# Recognition of an SsgA family regulator by a nanobody

Target, the SsgA family sporulation/cell division regulator from Amycolatopsis: MTTIEFTVHVLVETGQAAVNGRYDAAEPYAISFGFPGADWAISRDMLAEALRDGQAGIGDVRVTARGDLITVGLSSPDGCGWVVFRRDDLAELVSRTFDTVRPGTEGDALDWSAAAEVFPGVSFR

Starting nanobody, numbered sequentially along the chain: EVQLLESGGGLVQAGDSLRLSCAASGRISNIADIGWFRQAPGKEREFVAAINWDNGSTYYADSVKGRFTISRDNAKNTVYLQMNSLKPEDTAIYYCAAFDRYYTPLGSRGIQFDYWGQGTQVTVSS

Predicted starting complex, target first:
């Protein structure tokens, strides 16, 4: 099991913050960030698309690139917020995740048995 | 945003074959992996097979390798599960499920498929 642990520096509403996070090869599609107030899992493909195309996301997560800055807009029933990354920091992080689990090979790393589980008390039936 | 509809279930005898279909609709471009899970009465849901939507790579549970084949037809937005040499132990509700490449953050953990169908019953009599 391969896990990347990292720290990135971001700008949030209350100022600059050092954010710890992780990328687990067994959960290859998402990167986990310990933002002030809540942990968020954000799609690495969404971040890669924003780095490539200048914007990405639908619904609760919108990512916009402007110059050297990447803004991630987050919304939930409890409210909304934003986090700003330096482009180079985010690009390096995403590149490290692709070096760990190459695009198109996510299924090789994924724990399919774990993916079958749902939280107790939540049923899709 | 993505809807999944299973079909093809039924009652068959041991040794028979059956093909399940999962038709996807909605925001198809969101799909990363799509596959099949099953749940027998009184048991936990278990993985059966999955296919990557873009490159066609396939993954199988050990219990079905050599007997089941997953395939896709992206022109029809449909995934198939060909089930050969069926056994009574294969009796279950079969669910189609898909991973969203643009996974929306939650304040919680873990691997989970974002979209699930309502299931189709497969019953294999001895």
């Amino acid at each position: 099991m391969t896990t990347i642990e990292f720290t990135v520096h971001v700008l949030v509403e209350t100022g600059q913050a050092a954010v710890n996070g992780r990328y687990d090869a067994a959960e290859p599609y998402a990167i986990s960030f310990g933002f002030p107030g809540a942990d968020w899992a954000i799609s690495r493909d969404m971040l890669a698309e924003a780095l490539r195309d200048g914007q990405a996301g639908i619904g609760d997560v919108r990512v916009t690139a402007r110059g050297d800055l990447i803004t991630v807009g987050l919304s939930s029933p409890d409210g909304c917020g934003w986090v700003v990354f330096r482009r180079d920091d985010l690009a390096e992080l995403v590149s490290r995740t692709f070096d760990t689990v190459r695009p198109g090979t996510e299924g090789d790393a994924l724990d399919w048995s774990a993916a079958a589980e749902v939280f107790p008390g939540v049923s899709f039936r | 945003e993505v809807q999944l509809l299973e079909s093809g279930g039924g009652l068959v005898q041991a040794g028979d074959s059956l093909r399940l279909s999962c038709a996807a609709s909605g925001r198809i471009s969101n799909i990363a992996d799509i596959g099949w899970f099953r749940q027998a009465p009184g048991k936990e849901r278990e993985f059966v097979a999955a296919i990557n939507w873009d490159n066609g790579s396939t993954y199988y549970a050990d219990s079905v390798k050599g007997r089941f084949t997953i395939s896709r037809d992206n022109a029809k937005n449909t995934v198939y599960l060909q089930m050969n040499s069926l056994k009574p132990e294969d009796t279950a509700i079969y669910y189609c499920a898909a991973f969203d490449r643009y996974y929306t953050p939650l304040g919680s953990r873990g691997i989970q498929f974002d979209y699930w169908g309502q299931g189709t019953q497969v019953t294999v009599s001895s």

All structures and outcomes described here were computed rather than measured, and real binding may differ.

## Design 1: N52F and I111T

As a variant of the starting nanobody, the first reference, N52F with I111T was predicted to be a far weaker binder. In the reference, Asn52 of CDR2 had only grazed target Tyr29, while Ile111 of CDR3 had rested against target Glu27 and Ala115, its backbone hydrogen-bonded to Glu27. The variant could not be placed reliably on the target, so contacts did not explain the loss. Neither mutation was kept.

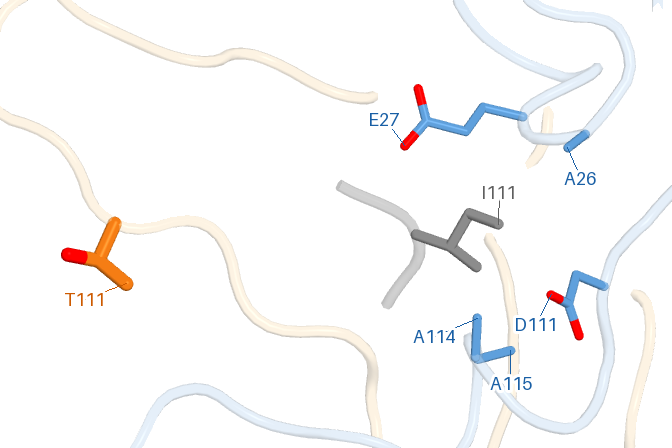
I111T, laid onto the reference pose near target Glu27 and Ala115, with the old side chain gray, the new one orange and target residues blue. Only one of the repeated predictions is pictured each time, with dashes for its possible hydrogen bonds; the discussion ignores those that don't recur across predictions.

## Design 2: A50I and Y59F

Following A50I and Y59F in CDR2, predicted binding was greatly reduced. Both original residues had touched target Trp112, and binder Tyr59 had also reached target Gly107 and Asp108. No dependable binding geometry emerged. Crowding of the tryptophan by isoleucine and loss of the tyrosine hydroxyl were both possible causes, and the reference stood.

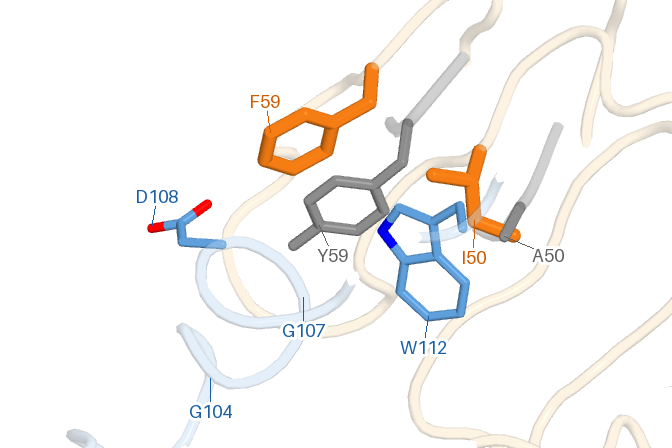
A50I and Y59F beside target Gly104, Gly107, Asp108 and Trp112.

## Design 3: R27G and R101Y

With R27G and R101Y, modelled binding suffered severely. Arg27 of CDR1 had lain against target Ile58, and the backbone of Arg101 in CDR3 had hydrogen-bonded to target Ser43. The variant's placement was too uncertain to show what replaced these interactions, and both mutations were dropped.

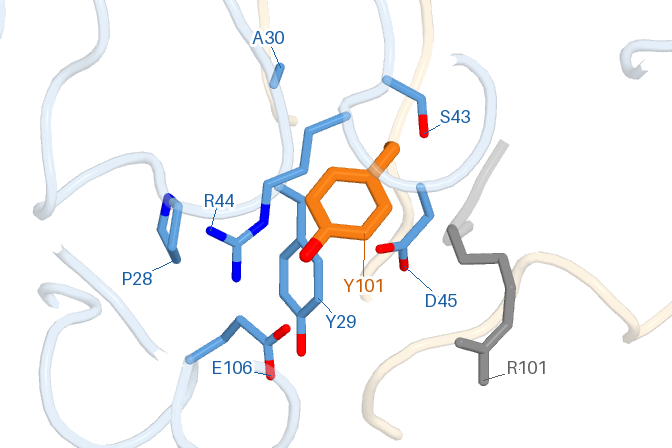
R101Y, laid onto the reference pose near target Tyr29, Ser43 and Asp45.

## Design 4: P105E and I111F

The CDR3 pair P105E and I111F was predicted to be affinity-enhancing. Binder Pro105 had scarcely reached target Trp40 and Ala41, whereas Glu105 formed a backbone-to-backbone hydrogen bond with Ala41. Proline lacks an amide hydrogen, so its removal plausibly let the loop pair with this target strand. Binder Phe111 gave up the isoleucine's contacts with target Glu27 and settled against Leu110, Trp112 and Ala115, a nonpolar patch suited to an aromatic ring.

The nanobody also shifted: its Tyr103 met target Ala30 and paired backbones with Ser43, and its Arg45 bonded to the backbone of target Ala116. The two mutations could not be credited separately, and together they gave the new reference.

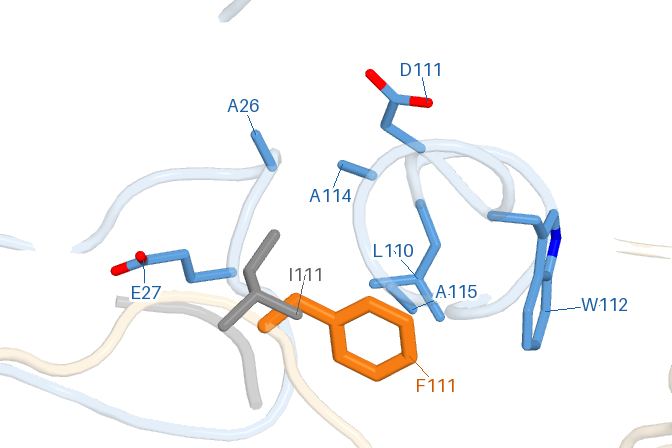
I111F among target Glu27, Leu110, Trp112 and Ala115.

## Design 5: D33H and L106R

The binder was altered by D33H and L106R, and its predicted grip on the target was thereby tightened. In CDR1, His33 preserved the aspartate's hydrogen bond to target Tyr29 and contact with Trp112, and also laid its ring against Tyr29. In CDR3, Leu106 had leaned on target Trp40. Arg106 kept that contact, reached target Ala38 and formed a salt bridge with Asp78. Arginine probably suited the site because its aliphatic stem could cover the tryptophan while its charged tip met the acid, although either mutation might have supplied the gain. Both entered the reference.

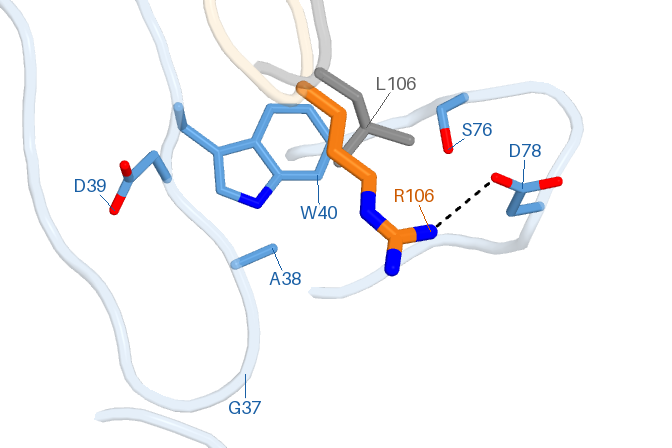
L106R beside target Ala38, Trp40, Ser76 and Asp78.

## Design 6: R101H and E105Y

As a variant of the reference, R101H with E105Y was computed to be a stronger binder. Binder His101 retained the backbone hydrogen bond to target Ser43, exchanged the arginine's salt bridge with Asp45 for a hydrogen bond, and added contact with Tyr29. A compact polar ring may have served the acidic and aromatic neighbors at once. Binder Tyr105 bonded to target Ala41 just as glutamate had, consistent with a mainly backbone role.

Nearby, binder Tyr102 lost contact with target Asp45 but met Ile58 and bonded to the backbone of Gly57, while binder Thr104 traded target Leu74 for Val61. This design became the reference.

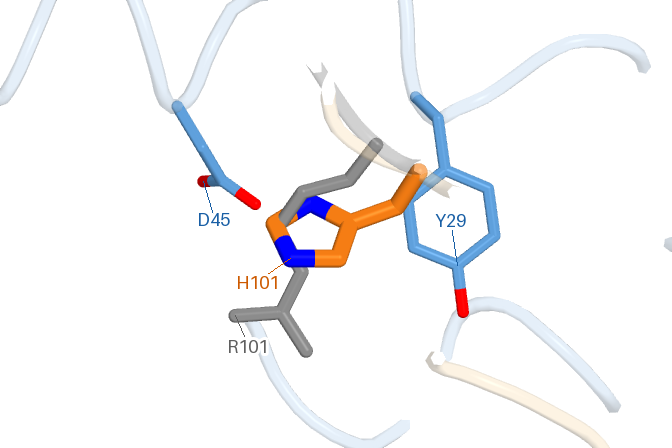
R101H beside target Tyr29 and Asp45.

## Design 7: H101Y and F113I

Following H101Y and F113I, predicted binding was sharply reduced. Binder Tyr101 still touched target Tyr29 and Asp45 but lacked the histidine's hydrogen bond to the acid. Ile113 in CDR3 kept contact with target Ala115 and lost Trp112, presumably because it had less reach than phenylalanine. New contacts from binder Thr104 and Tyr105 to the target strand evidently did not compensate, and the reference was retained.

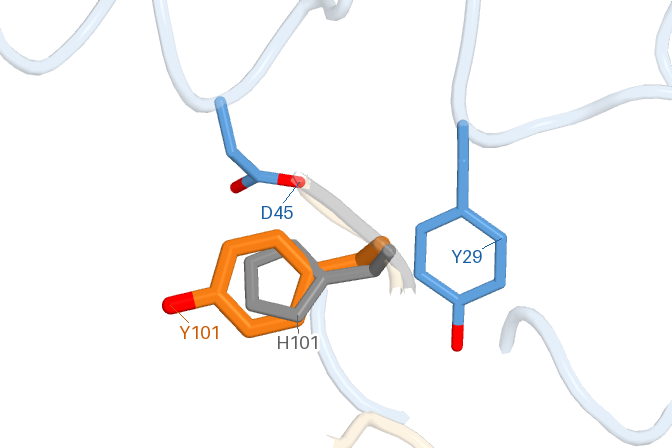
H101Y beside target Tyr29 and Asp45.

## Design 8: Y105P and R106L

With Y105P and R106L, which restored two starting residues, computed binding suffered heavily. Binder Pro105 lost the backbone hydrogen bond to target Ala41, and the pairing of binder Tyr103 with target Ser43 disappeared too. Binder Leu106 still touched target Trp40 and Ser76 but offered no charge to Asp78. The contacts largely reversed those gained at these positions in designs 4 and 5, suggesting that strand pairing, the salt bridge or both mattered. Neither reversion was kept.

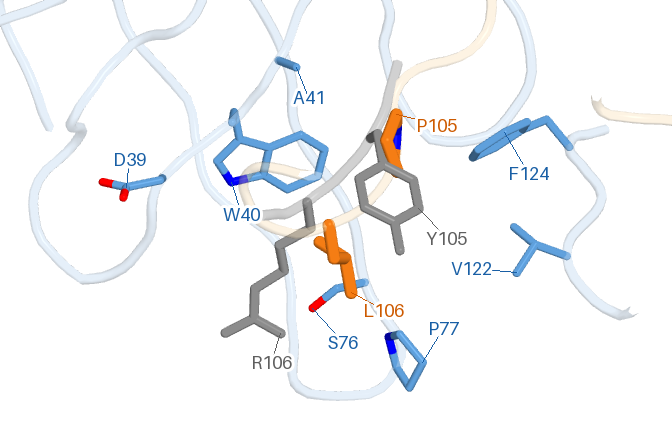
Y105P and R106L near target Trp40, Ala41 and Ser76.

## Design 9: F113L and D114F

The pair F113L and D114F was modelled as affinity-reducing. Binder Leu113 made no lasting contact where phenylalanine had covered target Trp112 and Ala115. The neighboring Phe114, replacing an aspartate that had only brushed target Gly121, took over the contact with Ala115, but binder Phe111 withdrew from target Asp111 and Trp112. Uncovering the tryptophan may have outweighed new contacts with target Leu110 and Phe119. The reference was unchanged.

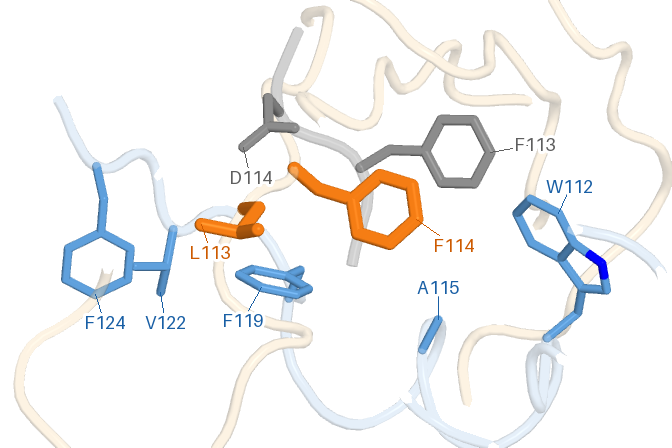
F113L and D114F near target Trp112, Ala115 and Phe119.

## Design 10: Y103N and R109K

CDR3 was altered by Y103N and R109K, and the binder's expected grip was loosened. Binder Tyr103 had rested on target Ala30 and paired with the backbone of Ser43. Asn103 did neither, which suggested that the ring had helped hold the main chain in register. Binder Lys109 found target Phe119, where arginine had made only a marginal contact with Phe124, but binder Tyr102 lost its bond to target Gly57. The design was set aside.

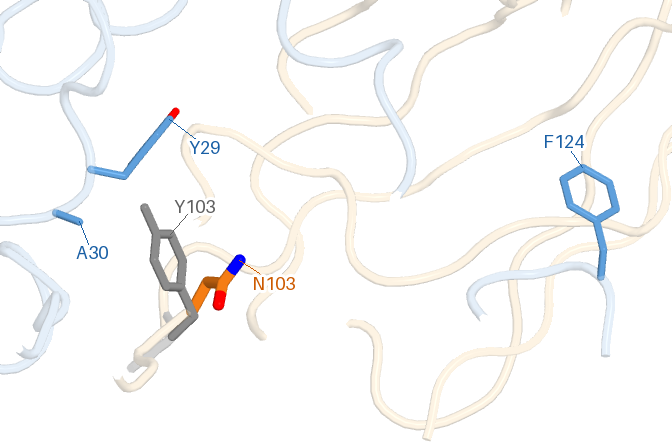
Y103N near target Tyr29, Ala30 and Phe124.

## Design 11: Y59R and Y115H

As a variant of the reference, Y59R with Y115H was predicted to be a weaker binder. Binder Arg59 kept contact with target Trp112 but lost Gly107 and Asp108, forming no salt bridge despite its complementary charge. At the end of CDR3, His115 lost the tyrosine's hydrogen bond to target Arg125, perhaps because it was too short. Either loss could have contributed, and neither mutation was adopted.

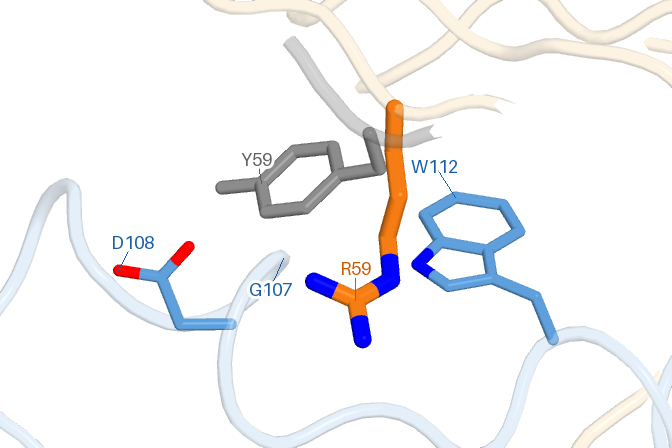
Y59R beside target Gly107, Asp108 and Trp112.

## Design 12: F113L and Y115S

Following F113L and Y115S, modelled binding was greatly reduced. Binder Leu113 again missed target Trp112 and merely skimmed Ala115 and Val118, while binder Ser115 made no bond to target Arg125. Farther along the interface, binder His101 parted from target Tyr29 and binder Tyr102 lost its bond to target Gly57. The two aromatic residues may therefore have helped seat the rest of CDR3. The reference stood.

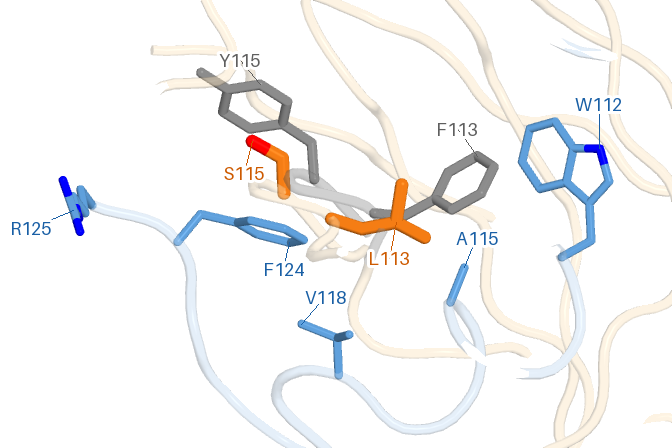
F113L and Y115S near target Trp112, Ala115, Val118 and Arg125.

## Design 13: D100N and F111H

With D100N and F111H, predicted binding suffered greatly. Binder Asn100 lost the aspartate's slight contact with target Arg125. Binder His111 stayed against target Leu110 but left Asp111, Trp112 and Ala115 for Glu27, making a backbone hydrogen bond there as the starting isoleucine had. The polar ring was probably a poorer match for the nonpolar patch, although removing the charge at binder position 100 may also have counted. Both mutations were discarded.

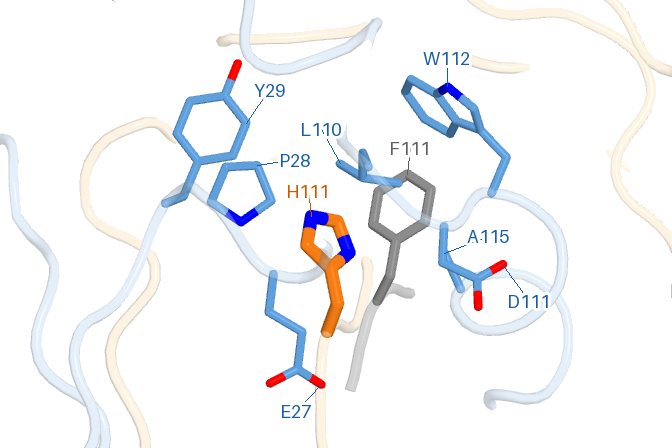
F111H among target Glu27, Leu110, Trp112 and Ala115.

## Design 14: Y102F and F113Y

The pair Y102F and F113Y was computed to be strongly affinity-reducing. Without a hydroxyl, binder Phe102 remained against target Met46 and Glu49 but lost the hydrogen bonds to Glu49 and the Gly57 backbone. Binder Tyr113 preserved the contacts with target Trp112 and Ala115. The missing bonds offered the clearer explanation, but a cost for placing a new hydroxyl near nonpolar surface could not be excluded. The reference was kept.

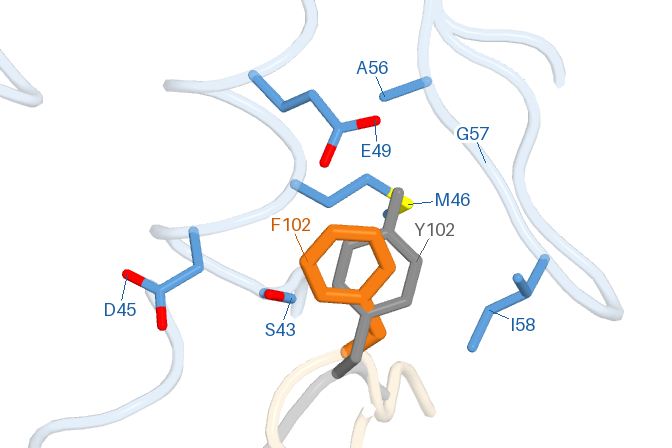
Y102F among target Met46, Glu49, Gly57 and Ile58.

## Design 15: Y102W and T104W

The binder was altered by Y102W and T104W, and its modelled grip was thereby loosened. Binder Trp102 covered much the same surface as tyrosine but made neither of its hydrogen bonds. Binder Thr104 had nestled against target Ile42, Met46 and Val61, whereas Trp104 lay against Trp40, Ile58, Asp60 and Val61. The added bulk may have displaced the loop, since binder Arg106 lost its salt bridge to target Asp78, although another formed between binder Asp114 and target Arg125. Neither mutation was carried forward.

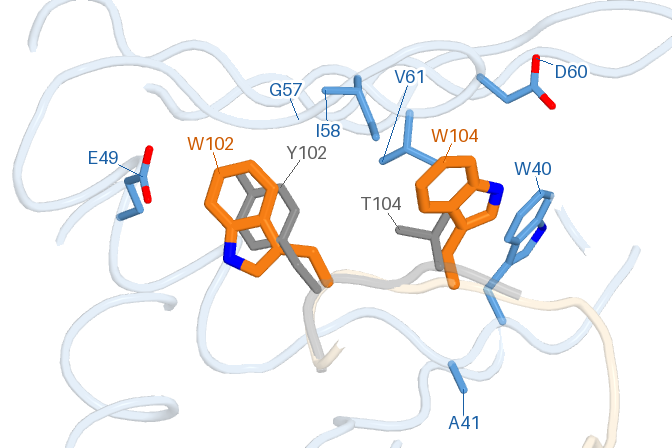
Y102W and T104W near target Trp40, Glu49, Ile58 and Val61.

## What the predictions favored

Design 6 was the best overall and was predicted to bind far better than the starting nanobody, from which it differed by D33H, R101H, P105Y, L106R and I111F.

Final sequence: EVQLLESGGGLVQAGDSLRLSCAASGRISNIAHIGWFRQAPGKEREFVAAINWDNGSTYYADSVKGRFTISRDNAKNTVYLQMNSLKPEDTAIYYCAAFDHYYTYRGSRGFQFDYWGQGTQVTVSS

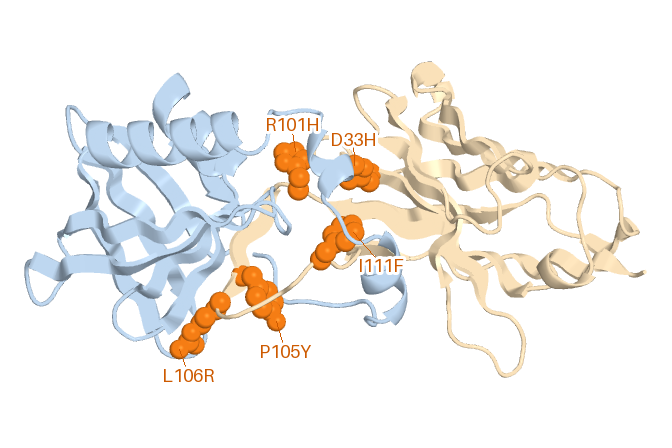
The final complex, with the target pale blue, the binder pale orange and side chains that differ from the start as orange spheres.

Because mutations came in pairs, preferences at single positions remained inferences. The predictions favored a CDR3 that ran along the target strand, with the backbones of binder residues 103, 105 and 107 bonded to target Ser43, Ala41 and Asp39. This went with tyrosine at 103 and a residue with an amide hydrogen at 105. Around that pairing, the favored binder side chains combined surface contact with a polar bond: His101 to target Asp45, Tyr102 to target Glu49 and Gly57, and Arg106 to target Asp78. A small threonine fitted at binder position 104.

The predictions also favored a largely aromatic enclosure for target Trp112 and Ala115, built from binder His33, Phe37, Phe47, Tyr59, Phe111 and Phe113 together with the small Ala50, while binder Tyr115 reached target Arg125.

The binder changes to avoid, on this computed evidence, were proline at 105, leucine at 106, tyrosine at 101, loss of the hydroxyl at 102, added bulk at 50 or 104, replacement of the tyrosines at 59, 103 and 115, and aliphatic or more polar substitutes for the phenylalanines at 111 and 113.